# Fitting a nanobody to a secreted protein from Donghicola

How can a binder grip a surface where charged and oily side chains lie side by side? The target, a putative secreted protein from Donghicola, poses this problem along two strands and their neighbouring loops. Its arginines and lysine offer both charged tips and hydrocarbon stems, while leucines and exposed backbone lie close by. Burying such a surface sheds water, and any polar group left without a partner carries a cost.

The binder is a nanobody, and residues are numbered sequentially along each chain, without an antibody numbering scheme. All structures and binding effects described here are computed predictions, not measurements.

Target sequence: MRISSLLYPCLIGLLLGTPAHADEGVVEATKTTRKGMGWRVEVTVRHPDSGWDHYINYWIVETHAGDEIARRKLLHPHVNEQPFTRSLTSLTVPDGVHKVYIRLHCKRDGLSKTRYMVKLKK

Starting nanobody: QVQLQESGGGLVQAGGSLRLSCAAAGRTSSIDEVGWFRQAPGKEREFVGTMEWSSGRTYYADSVKGRFIISRDNAKNTVYLQMNSLKPEDTAVYYCAANGLGPSSGYNYAYWGQGTQVTVSS

Each round makes one or more swaps in the parent sequence, meaning the best design so far, and compares the variant with it.

## CDR1 and CDR3 along the target's strands

Round 1 swaps Glu33Tyr in CDR1, and the prediction places it far below the parent sequence. The glutamate forms salt bridges with target Arg72 and Arg86 and lies against Leu75. With tyrosine, no reliable binding arrangement emerges, so there are no new contacts to inspect. A bulky, rigid ring may fit poorly where a flexible chain sat. Glu33 stays.

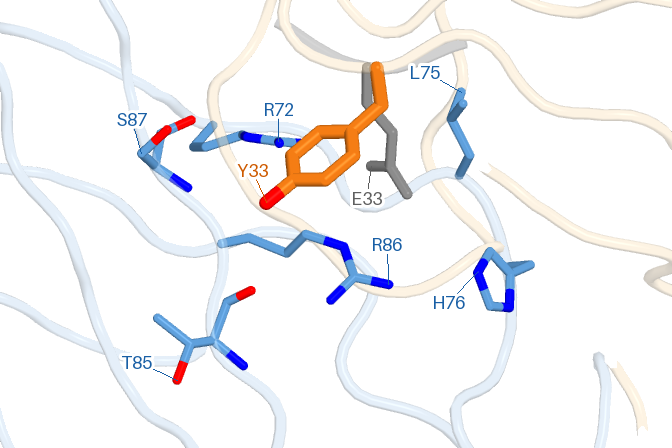
Glu33Tyr, laid onto the earlier design's pose near target Arg72, Leu75 and Arg86, with the old side chain gray, the new one orange and target residues blue. Here and below, any dashes link polar atoms that lie close in one sampled model; the discussion ignores those that don't recur across predictions.

For round 2, Asn108Tyr in CDR3, we would expect far weaker binding. The asparagine pairs backbone to backbone with target Arg71, rests against Arg72 and hydrogen-bonds to the backbone of Lys73. The variant cannot be placed on the target with confidence. A position this close to the strand probably needs a compact polar side chain, and Asn108 is kept.

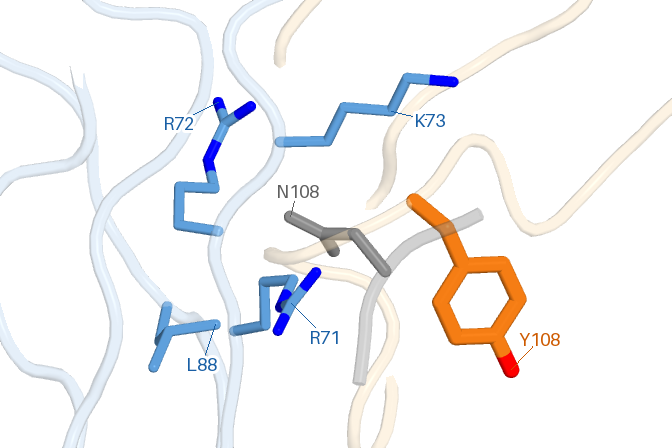
Asn108Tyr beside target Arg71, Arg72 and Lys73.

In round 3, Leu101Trp + Tyr109His, both in CDR3, make the nanobody a better predicted binder. Leu101 only grazes target Ser90, whereas tryptophan lies across Arg72, Leu88 and Thr89 and hydrogen-bonds to Thr89. Tyr109 has no lasting contact, and histidine just brushes target Lys73. Binder Asp32 trades its bonds to Thr89 for a salt bridge with Arg72, and binder Glu52 loses its bridge to target Arg40. The broad indole plausibly suits this mixed surface, but the gain belongs to the pair, and both swaps enter the parent sequence.

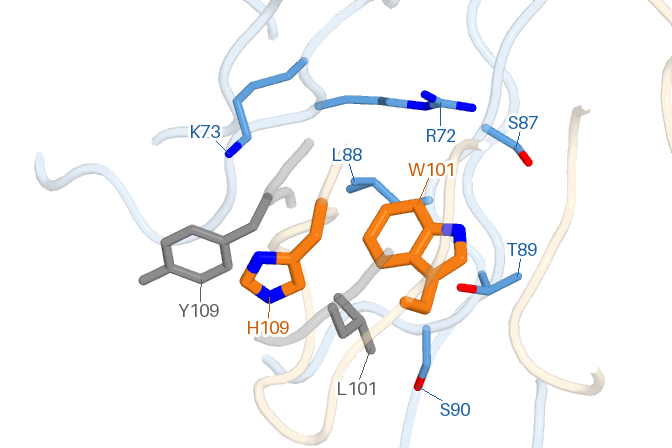
Leu101Trp + Tyr109His with target Arg72, Lys73, Leu88, Thr89 and Ser90.

Round 4 tests Tyr107Lys in CDR3, and the computed verdict is an impaired binder. The tyrosine lies along target Ile69, Ala70 and Arg71, hydrogen-bonding to Glu68 and to the backbone of Ala70. Lysine replaces all this with a salt bridge to Glu68. An exposed ion pair apparently cannot repay the loss of a ring that both covers the strand and bonds to it. Tyr107 remains.

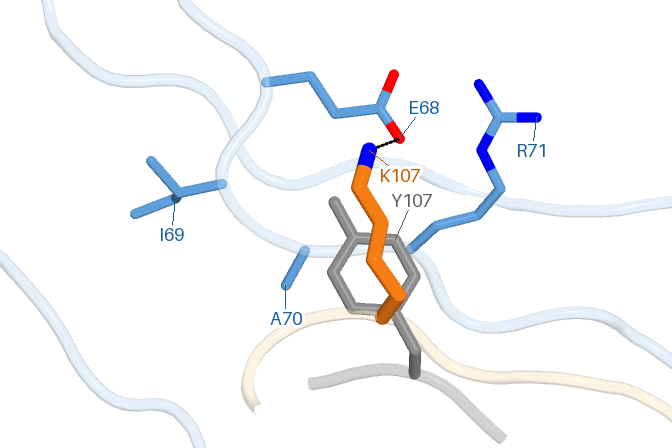
Tyr107Lys beside target Glu68, Ile69, Ala70 and Arg71.

## CDR2 and its neighbouring framework

With Glu52Trp in round 5, binding is expected to increase. In the current parent sequence, this CDR2 glutamate has no steady partner. Tryptophan settles against target Arg86, and binder Trp101 also reaches Ser87, although framework Phe37 loses touch with the target's own Trp52. An aromatic face can cover an arginine's stem and attract its charged end, which may explain the gain. The swap is carried forward.

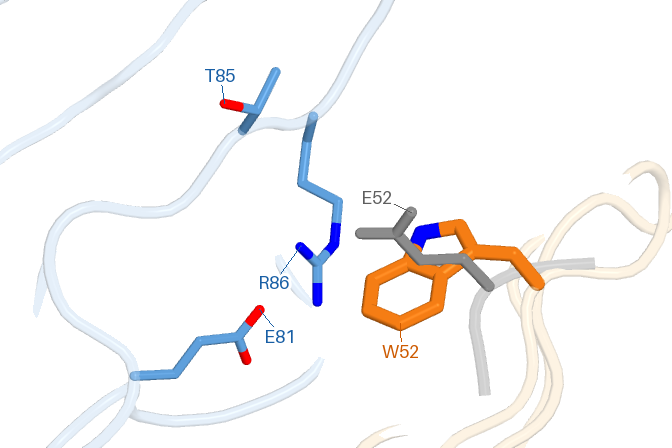
Glu52Trp near target Glu81, Thr85 and Arg86.

Tyr59Arg, in round 6, leaves predicted affinity about the same. The tyrosine, at the end of CDR2, leans on target Glu81; arginine keeps that contact and adds a salt bridge. Water probably competes well for both charges at this loop, leaving little net benefit. The parent sequence keeps Tyr59.

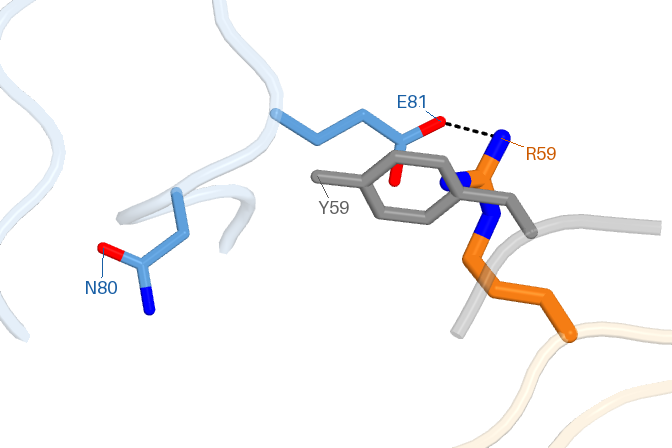
Tyr59Arg beside target Asn80 and Glu81.

## The CDR3 loop between Glu68 and Thr92 of the target

Round 7 combines Ser105Lys + Tyr107Arg, and modelling places the pair below the parent sequence. Ser105 sits against target Ser90 and hydrogen-bonds to its backbone, while lysine makes only glancing contact. Arg107 forms a salt bridge with target Glu68, but gives up the ring's contacts and brings positive charge near target Arg71. Either swap could contribute to the decline, and neither is retained.

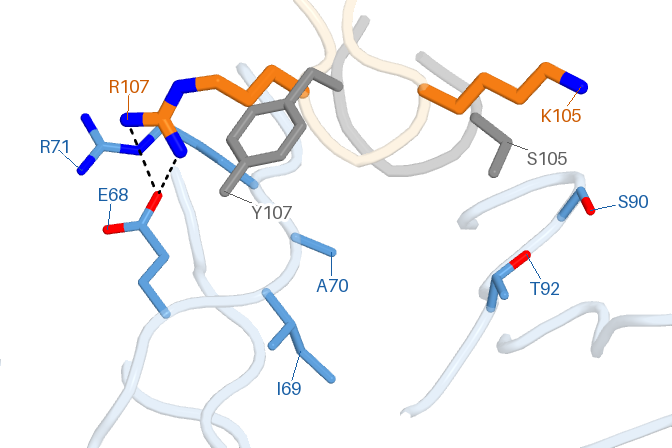
Ser105Lys + Tyr107Arg with target Glu68, Arg71, Ser90 and Thr92.

For Trp101Glu + Tyr107Asn in round 8, we would expect weaker binding. Glu101 hydrogen-bonds to target Thr89 but lacks the indole's coverage of Arg72, Ser87 and Leu88. Asn107 touches Ala70 and bonds to the backbone of Arg71, leaving Glu68 and Ile69 behind. Binder Gly106 also loses its backbone pairing with Arg71. Reduced coverage is a likely cause, though it cannot be divided between the swaps. Both aromatic residues stay.

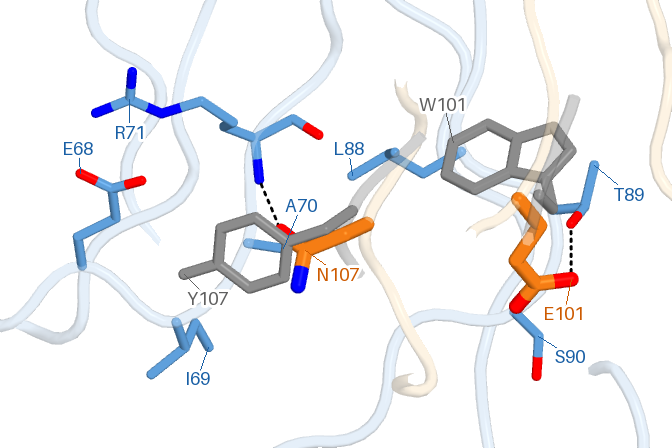
Trp101Glu + Tyr107Asn with target Ala70, Arg71, Leu88 and Thr89.

In round 9, Gly106Trp lowers predicted affinity. Tryptophan preserves glycine's backbone pairing with target Arg71 and adds contacts with Ala70, Leu91 and Thr92. However, binder Tyr107 and Asn108 lose their bonds to the backbones of Ala70 and Lys73, even as Asn108 gains one to Arg71. The contacts alone do not settle the matter; perhaps the loop needs glycine's small size or flexibility to seat properly. Gly106 is retained.

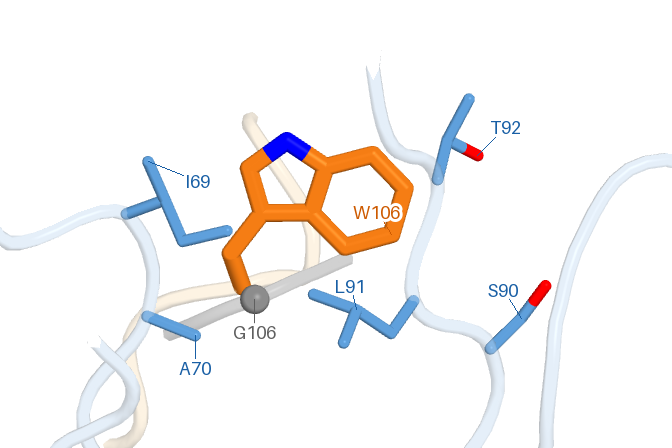
Gly106Trp near target Ala70, Leu91 and Thr92.

Round 10 makes Trp101Arg, which is computed to impair binding. Where tryptophan spans target Arg72, Ser87, Leu88 and Thr89, arginine reaches only Thr89. With no other contacts changing, the result points to the value of the indole's broad face. Trp101 stays.

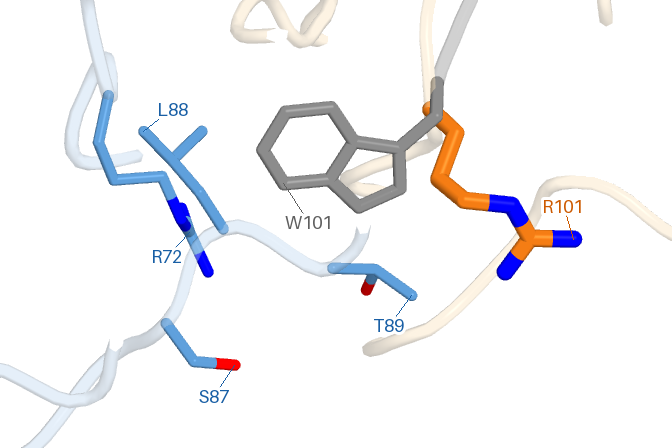
Trp101Arg beside target Arg72, Ser87, Leu88 and Thr89.

With Trp101His in round 11, binding is expected to decrease. Histidine touches and hydrogen-bonds to target Thr89, but leaves Arg72, Ser87 and Leu88 uncovered. Aromatic character alone seems insufficient, since the smaller ring cannot span the patch. The parent sequence is unchanged.

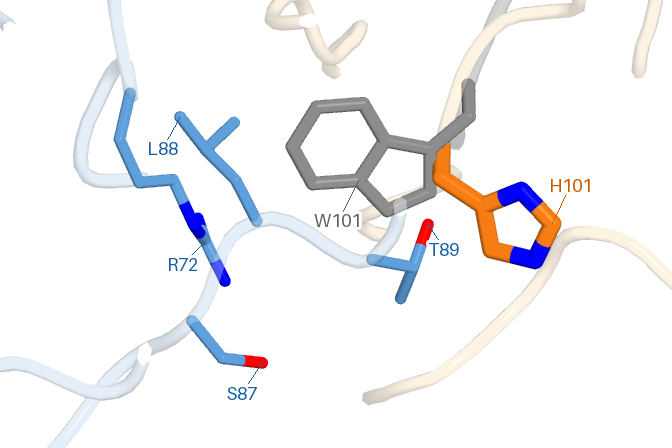
Trp101His beside target Arg72, Ser87, Leu88 and Thr89.

Tyr107His, in round 12, is predicted to make the nanobody bind far less tightly. Histidine still rests on target Ala70, but loses tyrosine's hydrogen bonds and its contacts with Ile69 and Arg71. The shorter ring probably cannot both cover the strand and reach Glu68. The swap is set aside.

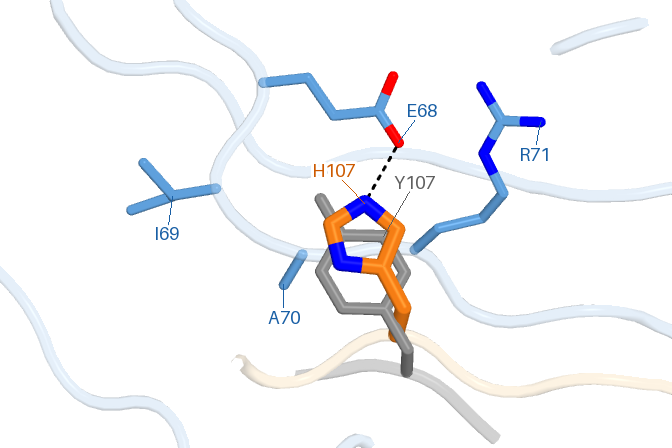
Tyr107His beside target Glu68, Ile69, Ala70 and Arg71.

Round 13 tries Tyr107Leu, and the prediction puts it far below the parent sequence. Leucine merely skims target Arg71 and has no side-chain group for hydrogen bonding. Binder Trp101 and Ser105 also lose contacts, suggesting that the disturbance spreads through the loop. Hydrophobicity appears to be no substitute for tyrosine's shape and hydroxyl, so Tyr107 is kept.

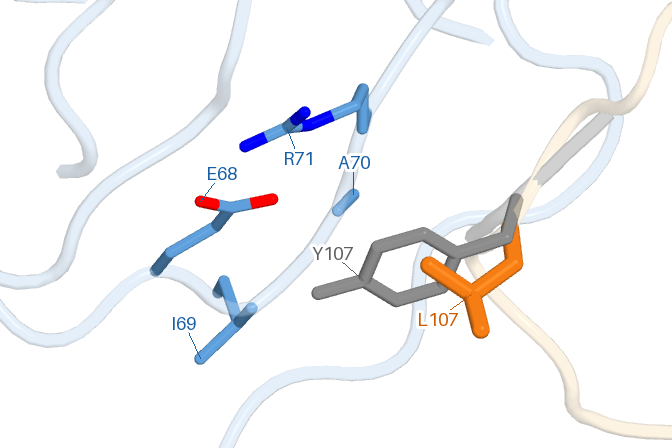
Tyr107Leu beside target Glu68, Ile69, Ala70 and Arg71.

For Tyr107Arg alone, in round 14, we would expect weaker binding. The ring's contacts give way to a salt bridge with target Glu68 and a like charge near Arg71. This swap is thus enough to cause a decline like that of round 7, leaving the effect of Ser105Lys unknown. Lysine and arginine cost less here than histidine or leucine, perhaps because pairing with Glu68 offers partial compensation. Tyr107 stays.

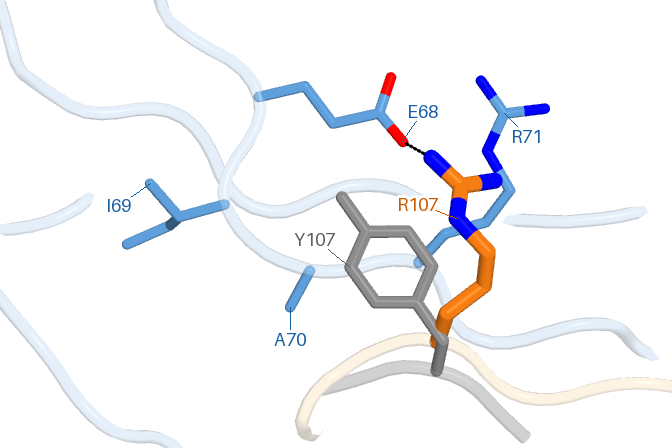
Tyr107Arg beside target Glu68, Ile69, Ala70 and Arg71.

## Around the target's Leu75 and Glu81

In round 15, Ala110Ile in CDR3 raises predicted affinity. Alanine scarcely reaches target Leu75, whereas isoleucine nestles against both Leu75 and Lys73. Binder Glu33 regains contact with Leu75, and framework Phe37 and Glu44 engage target Trp52. The branched side chain probably fills a gap between the leucine and the lysine's hydrocarbon stem. Ile110 joins the parent sequence.

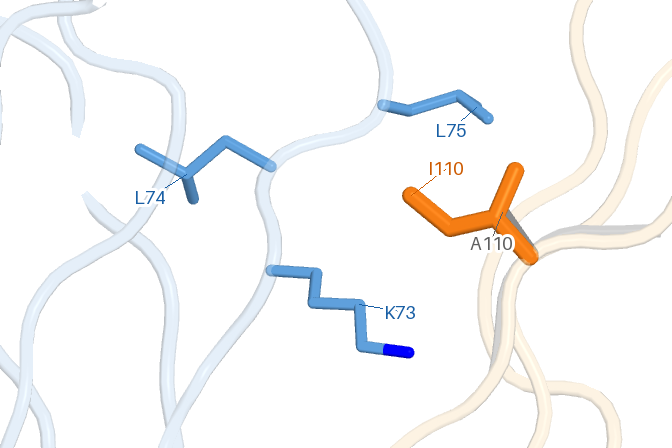
Ala110Ile beside target Lys73, Leu74 and Leu75.

Round 16 tests Tyr59Asp, and the computed verdict is a roughly equivalent binder. The tyrosine now touches target Glu81 and hydrogen-bonds to its backbone, while aspartate makes no persistent contact. Since aromatic, positive and negative side chains all fare alike, this position seems to contribute little. Tyr59 is left in place.

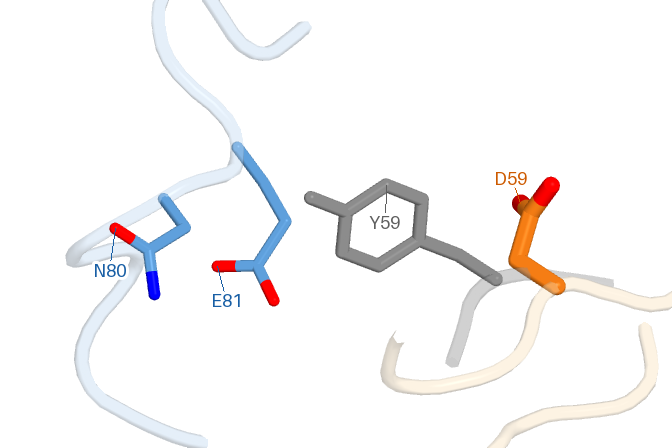
Tyr59Asp near target Asn80 and Glu81.

With Glu33Met in round 17, binding is expected to stay about level. Glutamate lies against target Leu75 and forms a salt bridge with Arg86; methionine touches each only lightly. The charge is therefore apparently dispensable in this parent sequence. That favors bulk or shape as the explanation for round 1, although the surrounding residues have changed since then. Glu33 is kept.

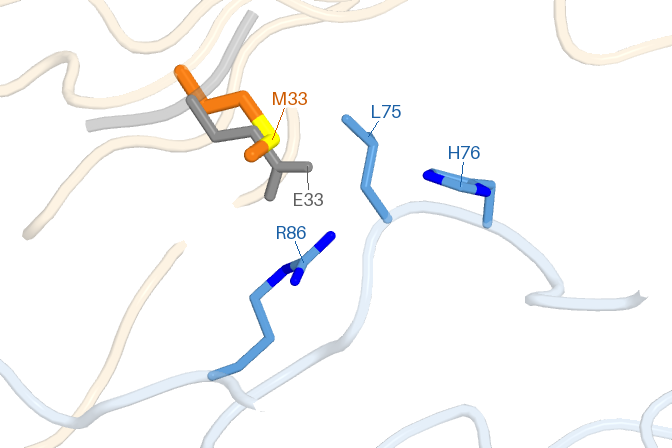
Glu33Met beside target Leu75, His76 and Arg86.

## What the target wants

The best design is the one from round 15, carrying Glu52Trp + Leu101Trp + Tyr109His + Ala110Ile. It is predicted to bind far better than the starting nanobody, with a confidently modelled interface.

Final nanobody: QVQLQESGGGLVQAGGSLRLSCAAAGRTSSIDEVGWFRQAPGKEREFVGTMWWSSGRTYYADSVKGRFIISRDNAKNTVYLQMNSLKPEDTAVYYCAANGWGPSSGYNHIYWGQGTQVTVSS

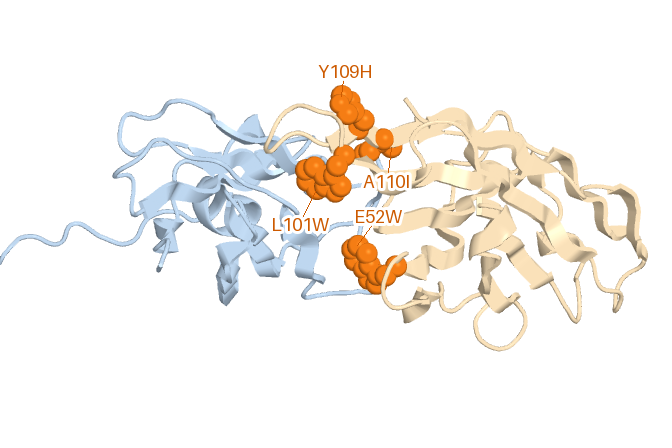
The final complex, with the target pale blue, the binder pale orange and side chains that differ from the start shown as orange spheres.

The predictions favor a CDR3 that lies closely along the target's strand from Ile69 to Lys73. On the binder, that means glycine at 106 for backbone pairing, tyrosine at 107 to cover the strand and reach target Glu68, and compact asparagine at 108 to bond with the backbone of Lys73.

Around this core, they favor broad or branched side chains that cover the target's leucines and the stems of its basic residues: tryptophan at 101 over Arg72, Leu88 and Thr89, tryptophan at 52 against Arg86, and isoleucine at 110 against Lys73 and Leu75. Binder Asp32 pairs with Arg72, and framework residues contact the target's Trp52 and His76, but these positions are untested, as is His109 on its own. Position 59 tolerates either charge, and position 33 accepts flexible glutamate or methionine.

The predictions argue against large rings at binder positions 33, 106 and 108, against smaller or charged replacements for Trp101 and Tyr107, and above all against trading a well-seated aromatic ring in CDR3 for an exposed salt bridge.